Reading a minibinder's interface with a Spo0A homolog

The target is a stage 0 sporulation protein A homolog from the Terrabacteria group, or possibly one domain of it.

Target sequence: MRILLVEDELRMAQALCELLRQEKDEVDHFADGLEGLEAIETGIYDVVILDVMLPHMNGFEIVKRARQKGIHTPVLMLTAKGEVDDKVMGLDCGADDYLTKPFATKELLARIRALTRRQTGDIDGLLHFGDITLNTHTLTLSCNENSVKLSEKEFHILEYLIANQGQILTREQLALKIWGYDSEAEYNNVEVYISFTRRKLRFVNAKTEIKAIRGIGYELRDENV

Its site is mostly helical, with nonpolar side chains lying among polar and charged ones. The binder is a helical protein of 63 residues.

Starting binder: MDEDEEELDRLIDRLLELISEEVLEEFIHEVQNGEGGPPPRSLAEFVRAARERLDAVERERRQ

Modelled complex:
Amino acid sequence: MRILLVEDELRMAQALCELLRQEKDEVDHFADGLEGLEAIETGIYDVVILDVMLPHMNGFEIVKRARQKGIHTPVLMLTAKGEVDDKVMGLDCGADDYLTKPFATKELLARIRALTRRQTGDIDGLLHFGDITLNTHTLTLSCNENSVKLSEKEFHILEYLIANQGQILTREQLALKIWGYDSEAEYNNVEVYISFTRRKLRFVNAKTEIKAIRGIGYELRDENV
Amino acid sequence: MDEDEEELDRLIDRLLELISEEVLEEFIHEVQNGEGGPPPRSLAEFVRAARERLDAVERERRQ
Repeated sequence: MRILLVEDELRMAQALCELLRQEKDEVDHFADGLEGLEAIETGIYDVVILDVMLPHMNGFEIVKRARQKGIHTPVLMLTAKGEVDDKVMGLDCGADDYLTKPFATKELLARIRALTRRQTGDIDGLLHFGDITLNTHTLTLSCNENSVKLSEKEFHILEYLIANQGQILTREQLALKIWGYDSEAEYNNVEVYISFTRRKLRFVNAKTEIKAIRGIGYELRDENV
Repeated sequence: MDEDEEELDRLIDRLLELISEEVLEEFIHEVQNGEGGPPPRSLAEFVRAARERLDAVERERRQ
């Protein structure tokens, strides 16, 4: 997984990064609320761990703005004990879960697993959009009685488009999500793998299609909607 | 959508008539890395380079 950590206390941030990297997750860390918001807006993260009290923009406002832009990445808020938690619940900032400091390592990891399991579909790991079903365990695309195995990149493209249905994902967003920062200089990767993925959609006779929006990016559309 | 993405789709369809999906990924990687020339820096350049390589493959198969 790729995890965003926004935490201004450097000792805690270092300890959390070490913990998450021991679980073999990729972790990006920012100590500033504005940088955290910019990072969330890239749309590349599977989960966000977000402190409430941050320089320049607090965690509640960050989540609110991300949700207003249609970014639905699961957010685990790290909160201080006390009355602030009750007011946050009443404000409906859009966070998915809360964890009060101080917390046990095992509790943090359990909440992360729960949040990322919800994003990847139900307990059997199926994602649905229009007339297609995506099996996250077998990397299989299905439509009615037809099925085909997907490559890892084809699967992640569809997974990302399904997770962001109703939005146009830019070429940069797709490039960063699928290949990460290290490969963003590779020209045409997005277009090539979109073409591979469209071919798999045609193979299963799906009415769902990947629509290119000229000069902007791609979105997943159900032809009958 | 523009003509370059449509041409890419046609190219990939034609390649898969000749080679397996595993070989296709190698073919794409070689074109992206500019085997025999500078790497393509646009979709149009990529499609052009890939078409030339496909034509060479088709010529070799006829001989």

At the outset, binder I12, L24, I28 and F46 cover target V192 and F196, while binder E5, D13 and E21 pair with the target's basic R198, R199, K200 and R202. Each mutant is made from the best design so far, called the template. Every structure and binding outcome here is computed, not measured.

Are D13W and E21Q together good or bad for binding? Good, by prediction. On helix 1, D13 forms salt bridges with target R199 and R202, whereas W13 lies against R198, R199 and R202 and hydrogen-bonds to S195. A broad ring plausibly suits those long arginine side chains. On helix 2, Q21 trades a salt bridge to target K200 for a hydrogen bond to E154 and contact with F196. Either change could be responsible, and both enter the template.

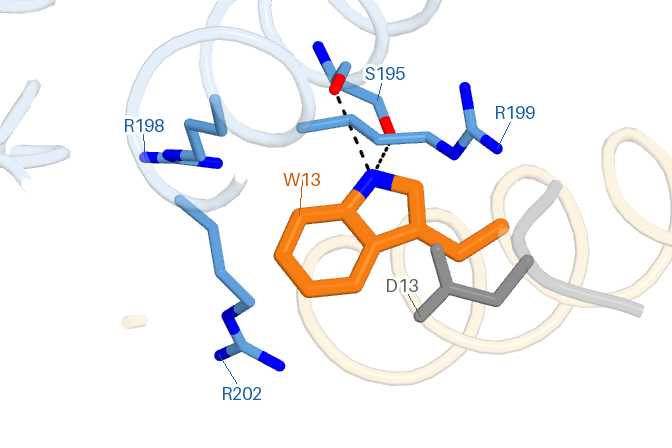
D13W, with the old side chain gray, the new one orange, and target S195, R198, R199 and R202 blue. In every panel, a dashed line is a polar contact in that particular model; the text goes by what most predictions agree on, which may be fewer bonds.

How does the mutant with L8K and L16K bind compared with the template? It is predicted to bind far more weakly. In helix 1, L8 touches target E191, and L16 rests on target F196 and R199. The mutant has no reliable placement, perhaps because charged lysines fit poorly where leucines pack.

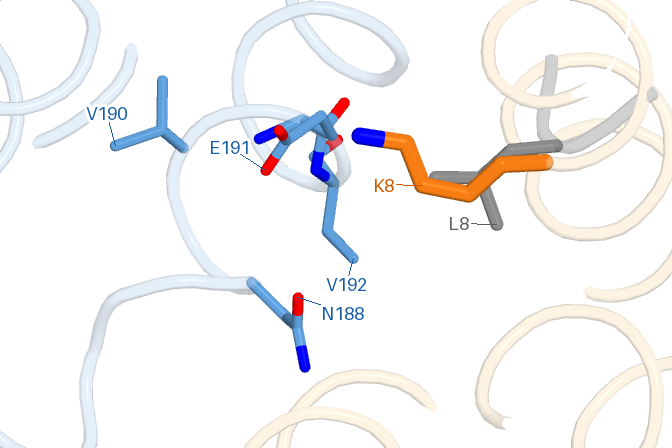
L8K, overlaid on the template's pose, near target N188, E191 and V192.

Does R41Y give a binder at least as good as the template? No, it is predicted to fall short. Neither side chain at this loop position keeps steady contact with the target, so the contacts do not explain the loss.

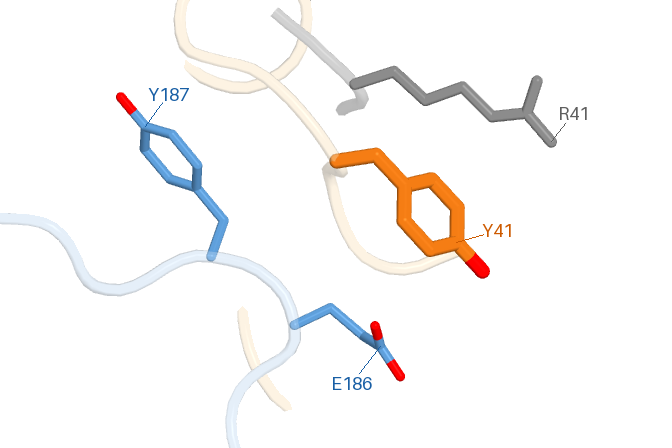
R41Y with target E186 and Y187.

What happens to binding when the binder carries E5P and D9E? It is expected to deteriorate sharply, and no dependable complex emerges. In the template, E5 hydrogen-bonds to target Y218, and D9 engages target S195 and R198. Proline cannot make E5's hydrogen bond and may disturb helix 1, though this pair does not separate the changes.

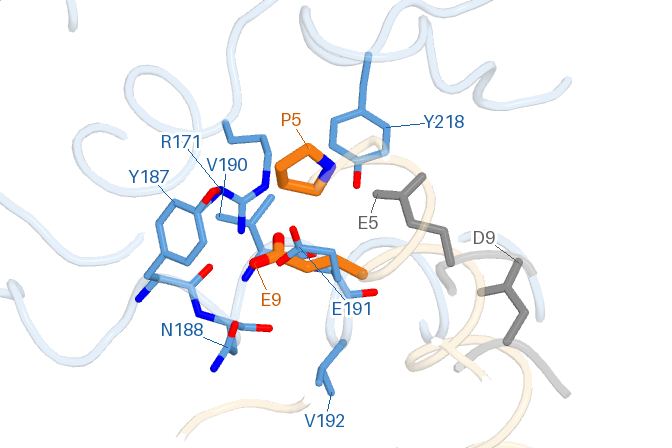
E5P and D9E, overlaid on the template's pose, with target E191, V192 and Y218.

Is pairing L24W with Q32N good or bad for binding? Very bad, in the prediction, which leaves the binder's position uncertain. On the template's helix 2, L24 sits against target F196 and Q32 hydrogen-bonds to target N189. Tryptophan may be too bulky here, but its effect is not isolated.

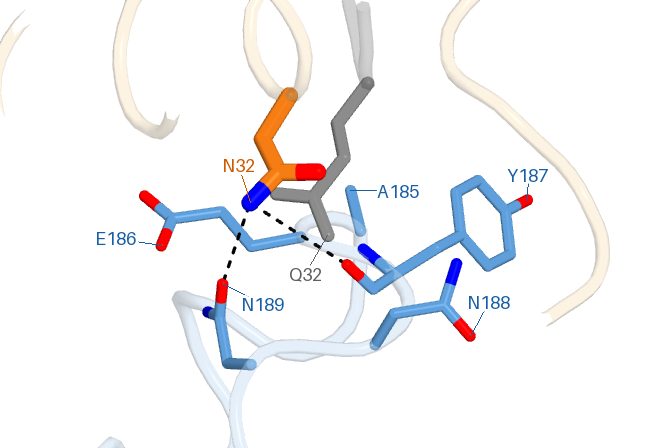
Q32N beside target A185 through N189.

How does binding with L16M and F46H compare with the template's? It is computed to be much weaker, with no settled arrangement. Binder L16 normally meets target F196 and R199, while F46, on helix 3, covers target N188 and V192. A more flexible methionine or a more polar histidine could loosen this packing.

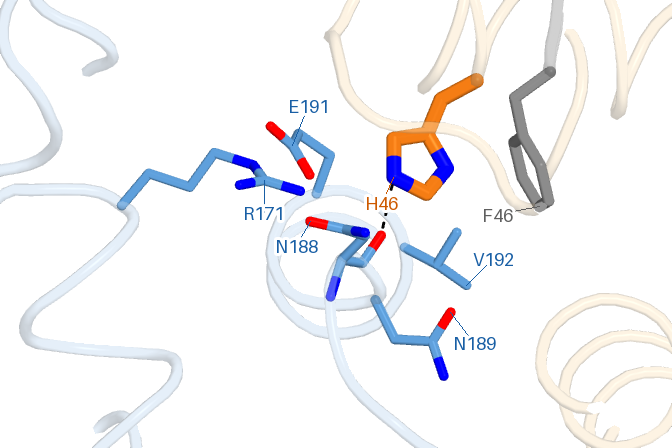
F46H near target N188, E191 and V192.

If the template sets the bar, does the mutant with E25Q and L43Q clear it? No, its predicted binding falls far short, and it cannot be placed reliably. Binder E25, on helix 2, hydrogen-bonds to target Y193 and touches F196; binder L43, on helix 3, leans on target E191. Losing either the charge or the nonpolar surface might be costly.

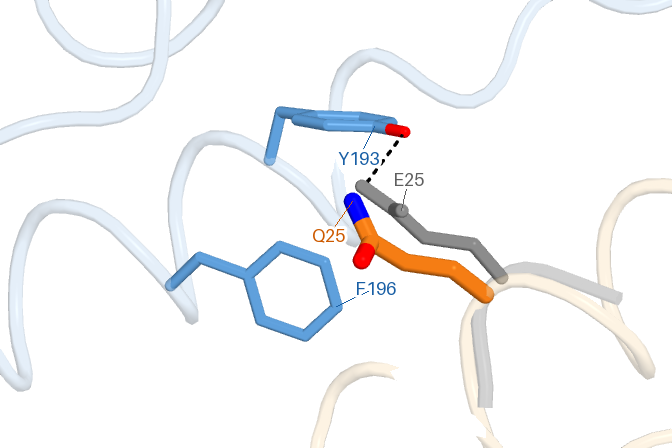
E25Q with target Y193 and F196.

What becomes of binding with Q32Y and S42H? It is predicted to worsen greatly, leaving no trustworthy pose. The template's Q32 hydrogen-bonds to target N189, while its loop residue S42 only grazes target N188. Larger rings may crowd this end of the site.

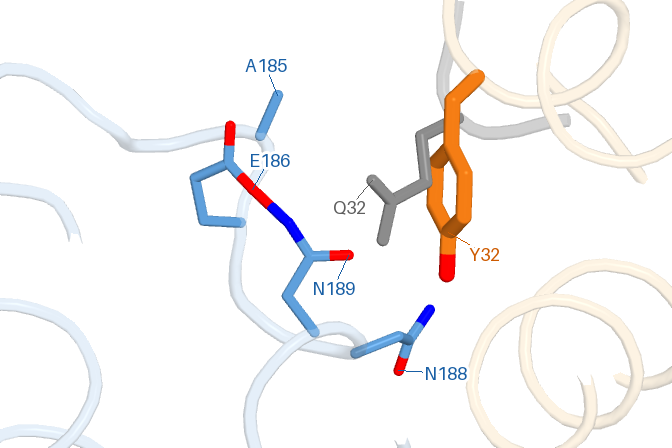
Q32Y, overlaid on the template's pose, near target A185, N188 and N189.

Good or bad for binding: D9E with E30R? Good, the prediction says. The longer E9 keeps the hydrogen bond to target S195 and the salt bridge to R198, and adds packing against S195. Position 30, on helix 2, makes no lasting target contact before or after. Binder M1 and Q32 also gain contact with target A212 and A185, respectively. Credit cannot be divided, but E9 is evidently tolerated, which points to proline in the earlier E5P and D9E loss. Both D9E and E30R are kept.

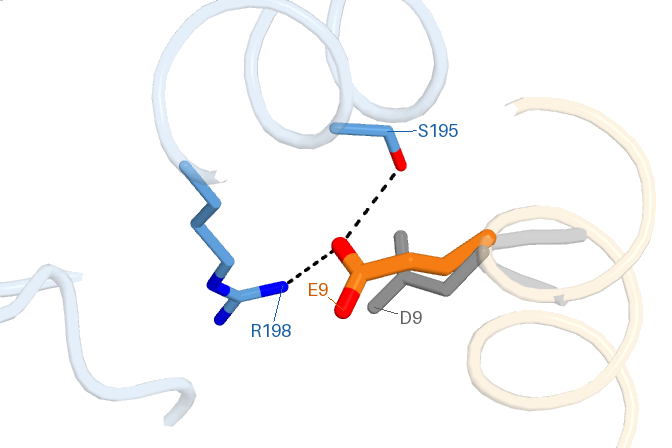
D9E with target S195 and R198, the earlier binder overlaid on the new pose.

How does the L8I mutant bind relative to the template? Far more weakly, as modelled. Leucine rests against target E191, which isoleucine hardly reaches. Binder E25 also loses its hydrogen bond to target Y193, and binder I28 and F46 lose contact with target V192 and N188, respectively. Branching nearer the backbone seems to shift the fit across the interface.

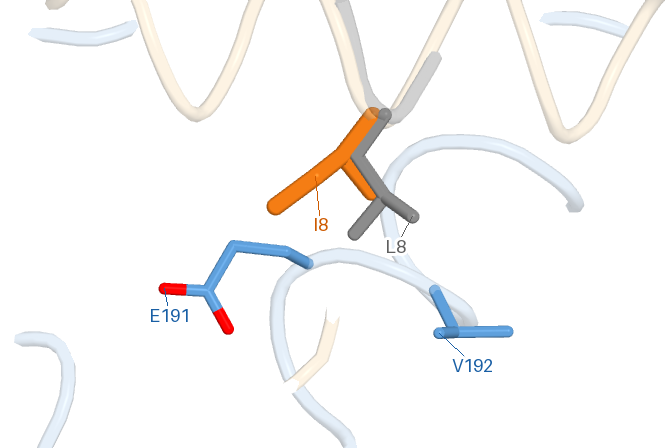
L8I beside target E191 and V192.

Does E9L at least match the template? No, it is predicted to fall far below it, without a convincing bound position. Leucine can form neither the hydrogen bond to target S195 nor the salt bridge to R198. Aspartate and glutamate both can, suggesting that this position needs an acid.

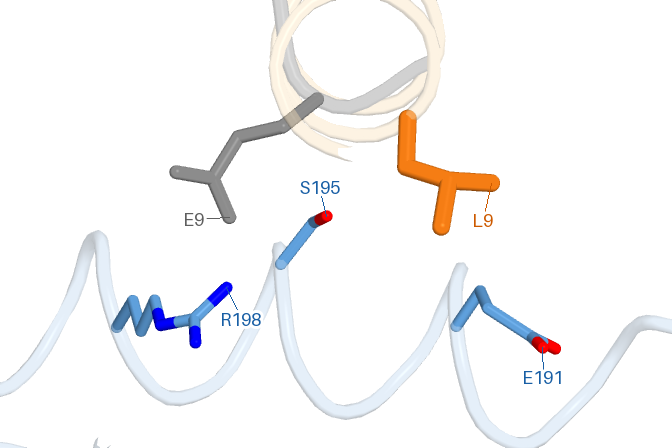
E9L, overlaid on the template's pose, with target E191, S195 and R198.

What happens when the binder carries Q32N and F46L? Predicted binding improves. N32 retains contact with target A185 and the hydrogen bond to N189, but drops glutamine's bond to the A185 backbone. L46 still touches target N188 but leaves V192. These contacts do not explain the gain. Both changes join the template, and the tolerance of N32 makes L24W the likelier cause of that earlier loss.

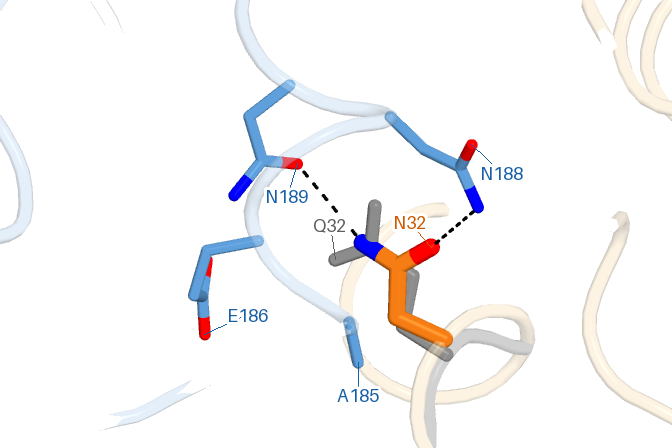
Q32N among target A185, E186, N188 and N189.

Are Q21M and I28Y good or bad for binding? Very bad, by computation, with no clear docking position. Methionine gives up Q21's hydrogen bond to target E154, and tyrosine may overfill the space where I28, also on helix 2, meets target V192. Either could account for it.

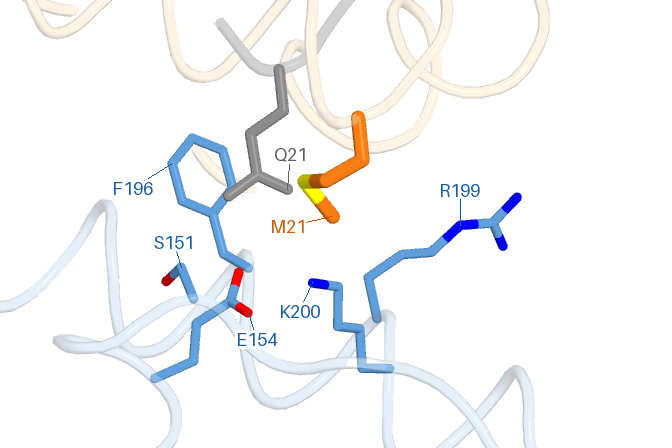
Q21M near target E154, F196 and K200.

How does the mutant with I12L and Q21K compare with the template? It is expected to bind much more weakly, and its placement is uncertain. I12, on helix 1, fits against target S195 and F196, where leucine's different shape may matter. Lysine at 21 could in principle pair with target E154, but might also be repelled by target K200.

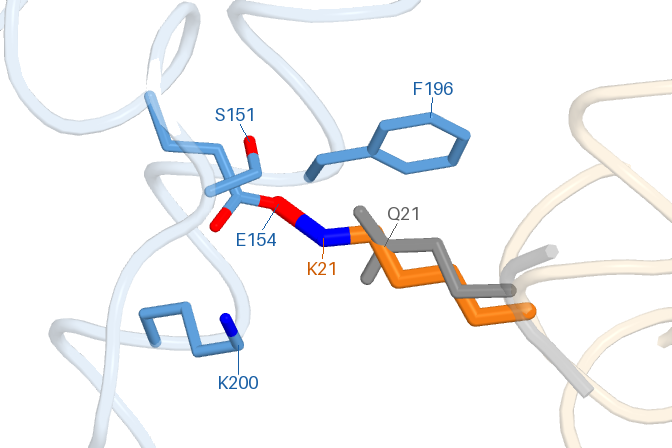
Q21K near target S151, E154, F196 and K200.

Does a binder with E9N and L16I measure up to the template? No, it misses widely in the prediction, which yields no firm pose. Neutral asparagine cannot keep E9's salt bridge to target R198, consistent with a need for an acid. Isoleucine may also upset the fit that L16 has against target F196 and R199.

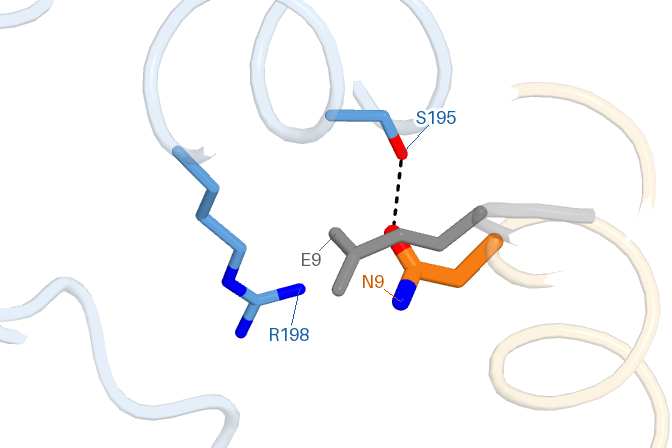
E9N beside target S195 and R198.

What do W13R and L16W do to binding? They are predicted to damage it severely, and the binder finds no definite seat. Arginine replaces the ring lying on target R198, R199 and R202 with a like charge, while tryptophan at 16 may crowd target F196. Repulsion and bulk are both plausible causes.

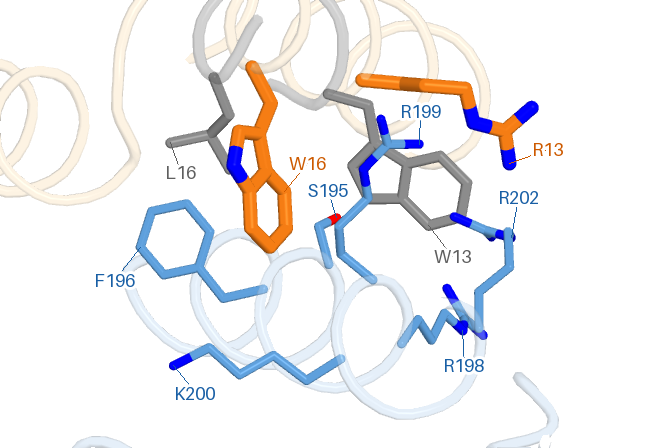
W13R and L16W with target F196, R198, R199 and R202.

On the present template, is R41Y good or bad for binding? Good, according to the prediction, and it is kept. Where R41 has no stable contact, Y41 brushes target Y187 and N188, and binder I12 gains contact with target V192. Such light touches explain little. The same change hurt earlier, so its value appears to depend on the changes adopted since.

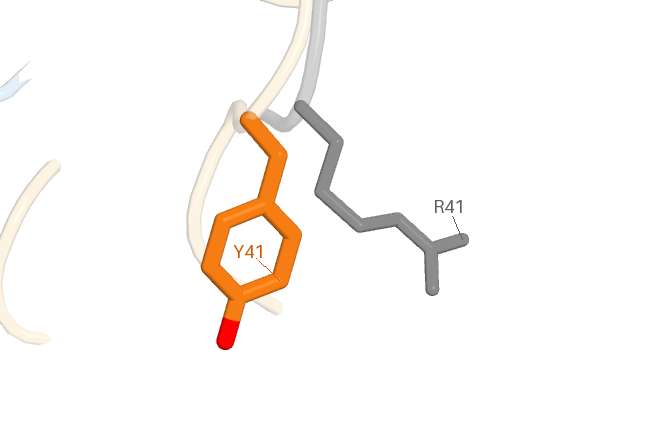
R41Y, with no target residue near enough to be drawn.

How does W13D, which restores the starting residue, bind compared with the template? Far more weakly, by prediction. D13 regains salt bridges to target R199 and R202 but loses tryptophan's arginine packing and hydrogen bonding to S195. Elsewhere, binder L8 gains contact with target V192 and binder E9 pairs with target R202, but binder I12 leaves target S195, and the backbones of binder S42 and L43 release target N188. This single change supports W13's value: its broad contact appears to outweigh charge pairing.

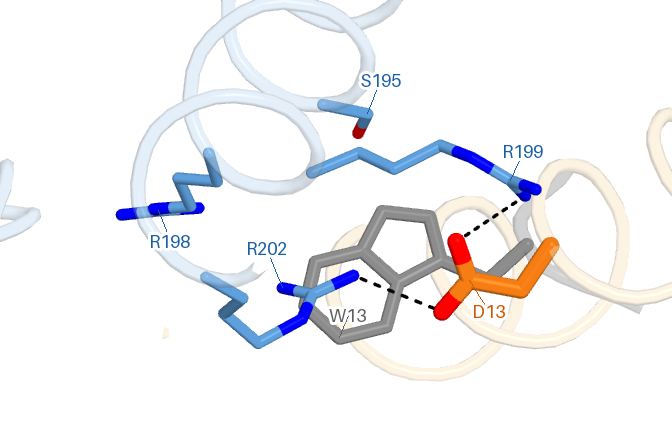
W13D with target S195, R198, R199 and R202.

The best design carries D9E, D13W, E21Q, E30R, Q32N, R41Y and F46L. It is predicted to bind far better than the start, with a confidently modelled interface.

Final binder: MDEDEEELERLIWRLLELISQEVLEEFIHRVNNGEGGPPPYSLAELVRAARERLDAVERERRQ

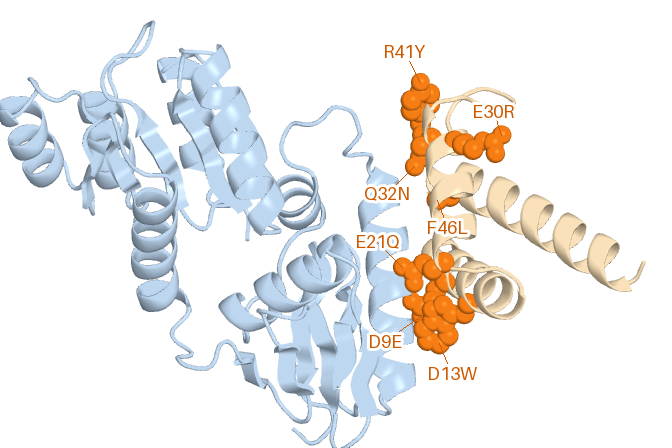
The final complex, with the target pale blue, the binder pale orange, and side chains that differ from the start as orange spheres.

What, then, does this target want? Along its arginines, the predictions favor tryptophan at binder position 13 and an acid at 9 that reaches target S195 and R198. Around target E191, V192 and F196, they favor closely fitted aliphatic side chains: binder L8, I12, L16, L24 and I28. Of these, only L8 is changed alone, so the case for the others is less direct.

At the edges, the favored design has polar side chains, with binder E5, Q21 and E25 hydrogen-bonding to target Y218, E154 and Y193, respectively, and a compact N32 beside target E186. Target N188 is held by the backbones of binder P40, S42 and L43, with the leucines at 43 and 46 against it.

The predictions argue against a charge at 13, a neutral residue at 9 and even an isoleucine at 8. More tentatively, they discourage proline in helix 1 and bulky or polar replacements for the aliphatic residues. They favor Y41 only in the later template, so a peripheral change is best judged in the sequence that will carry it.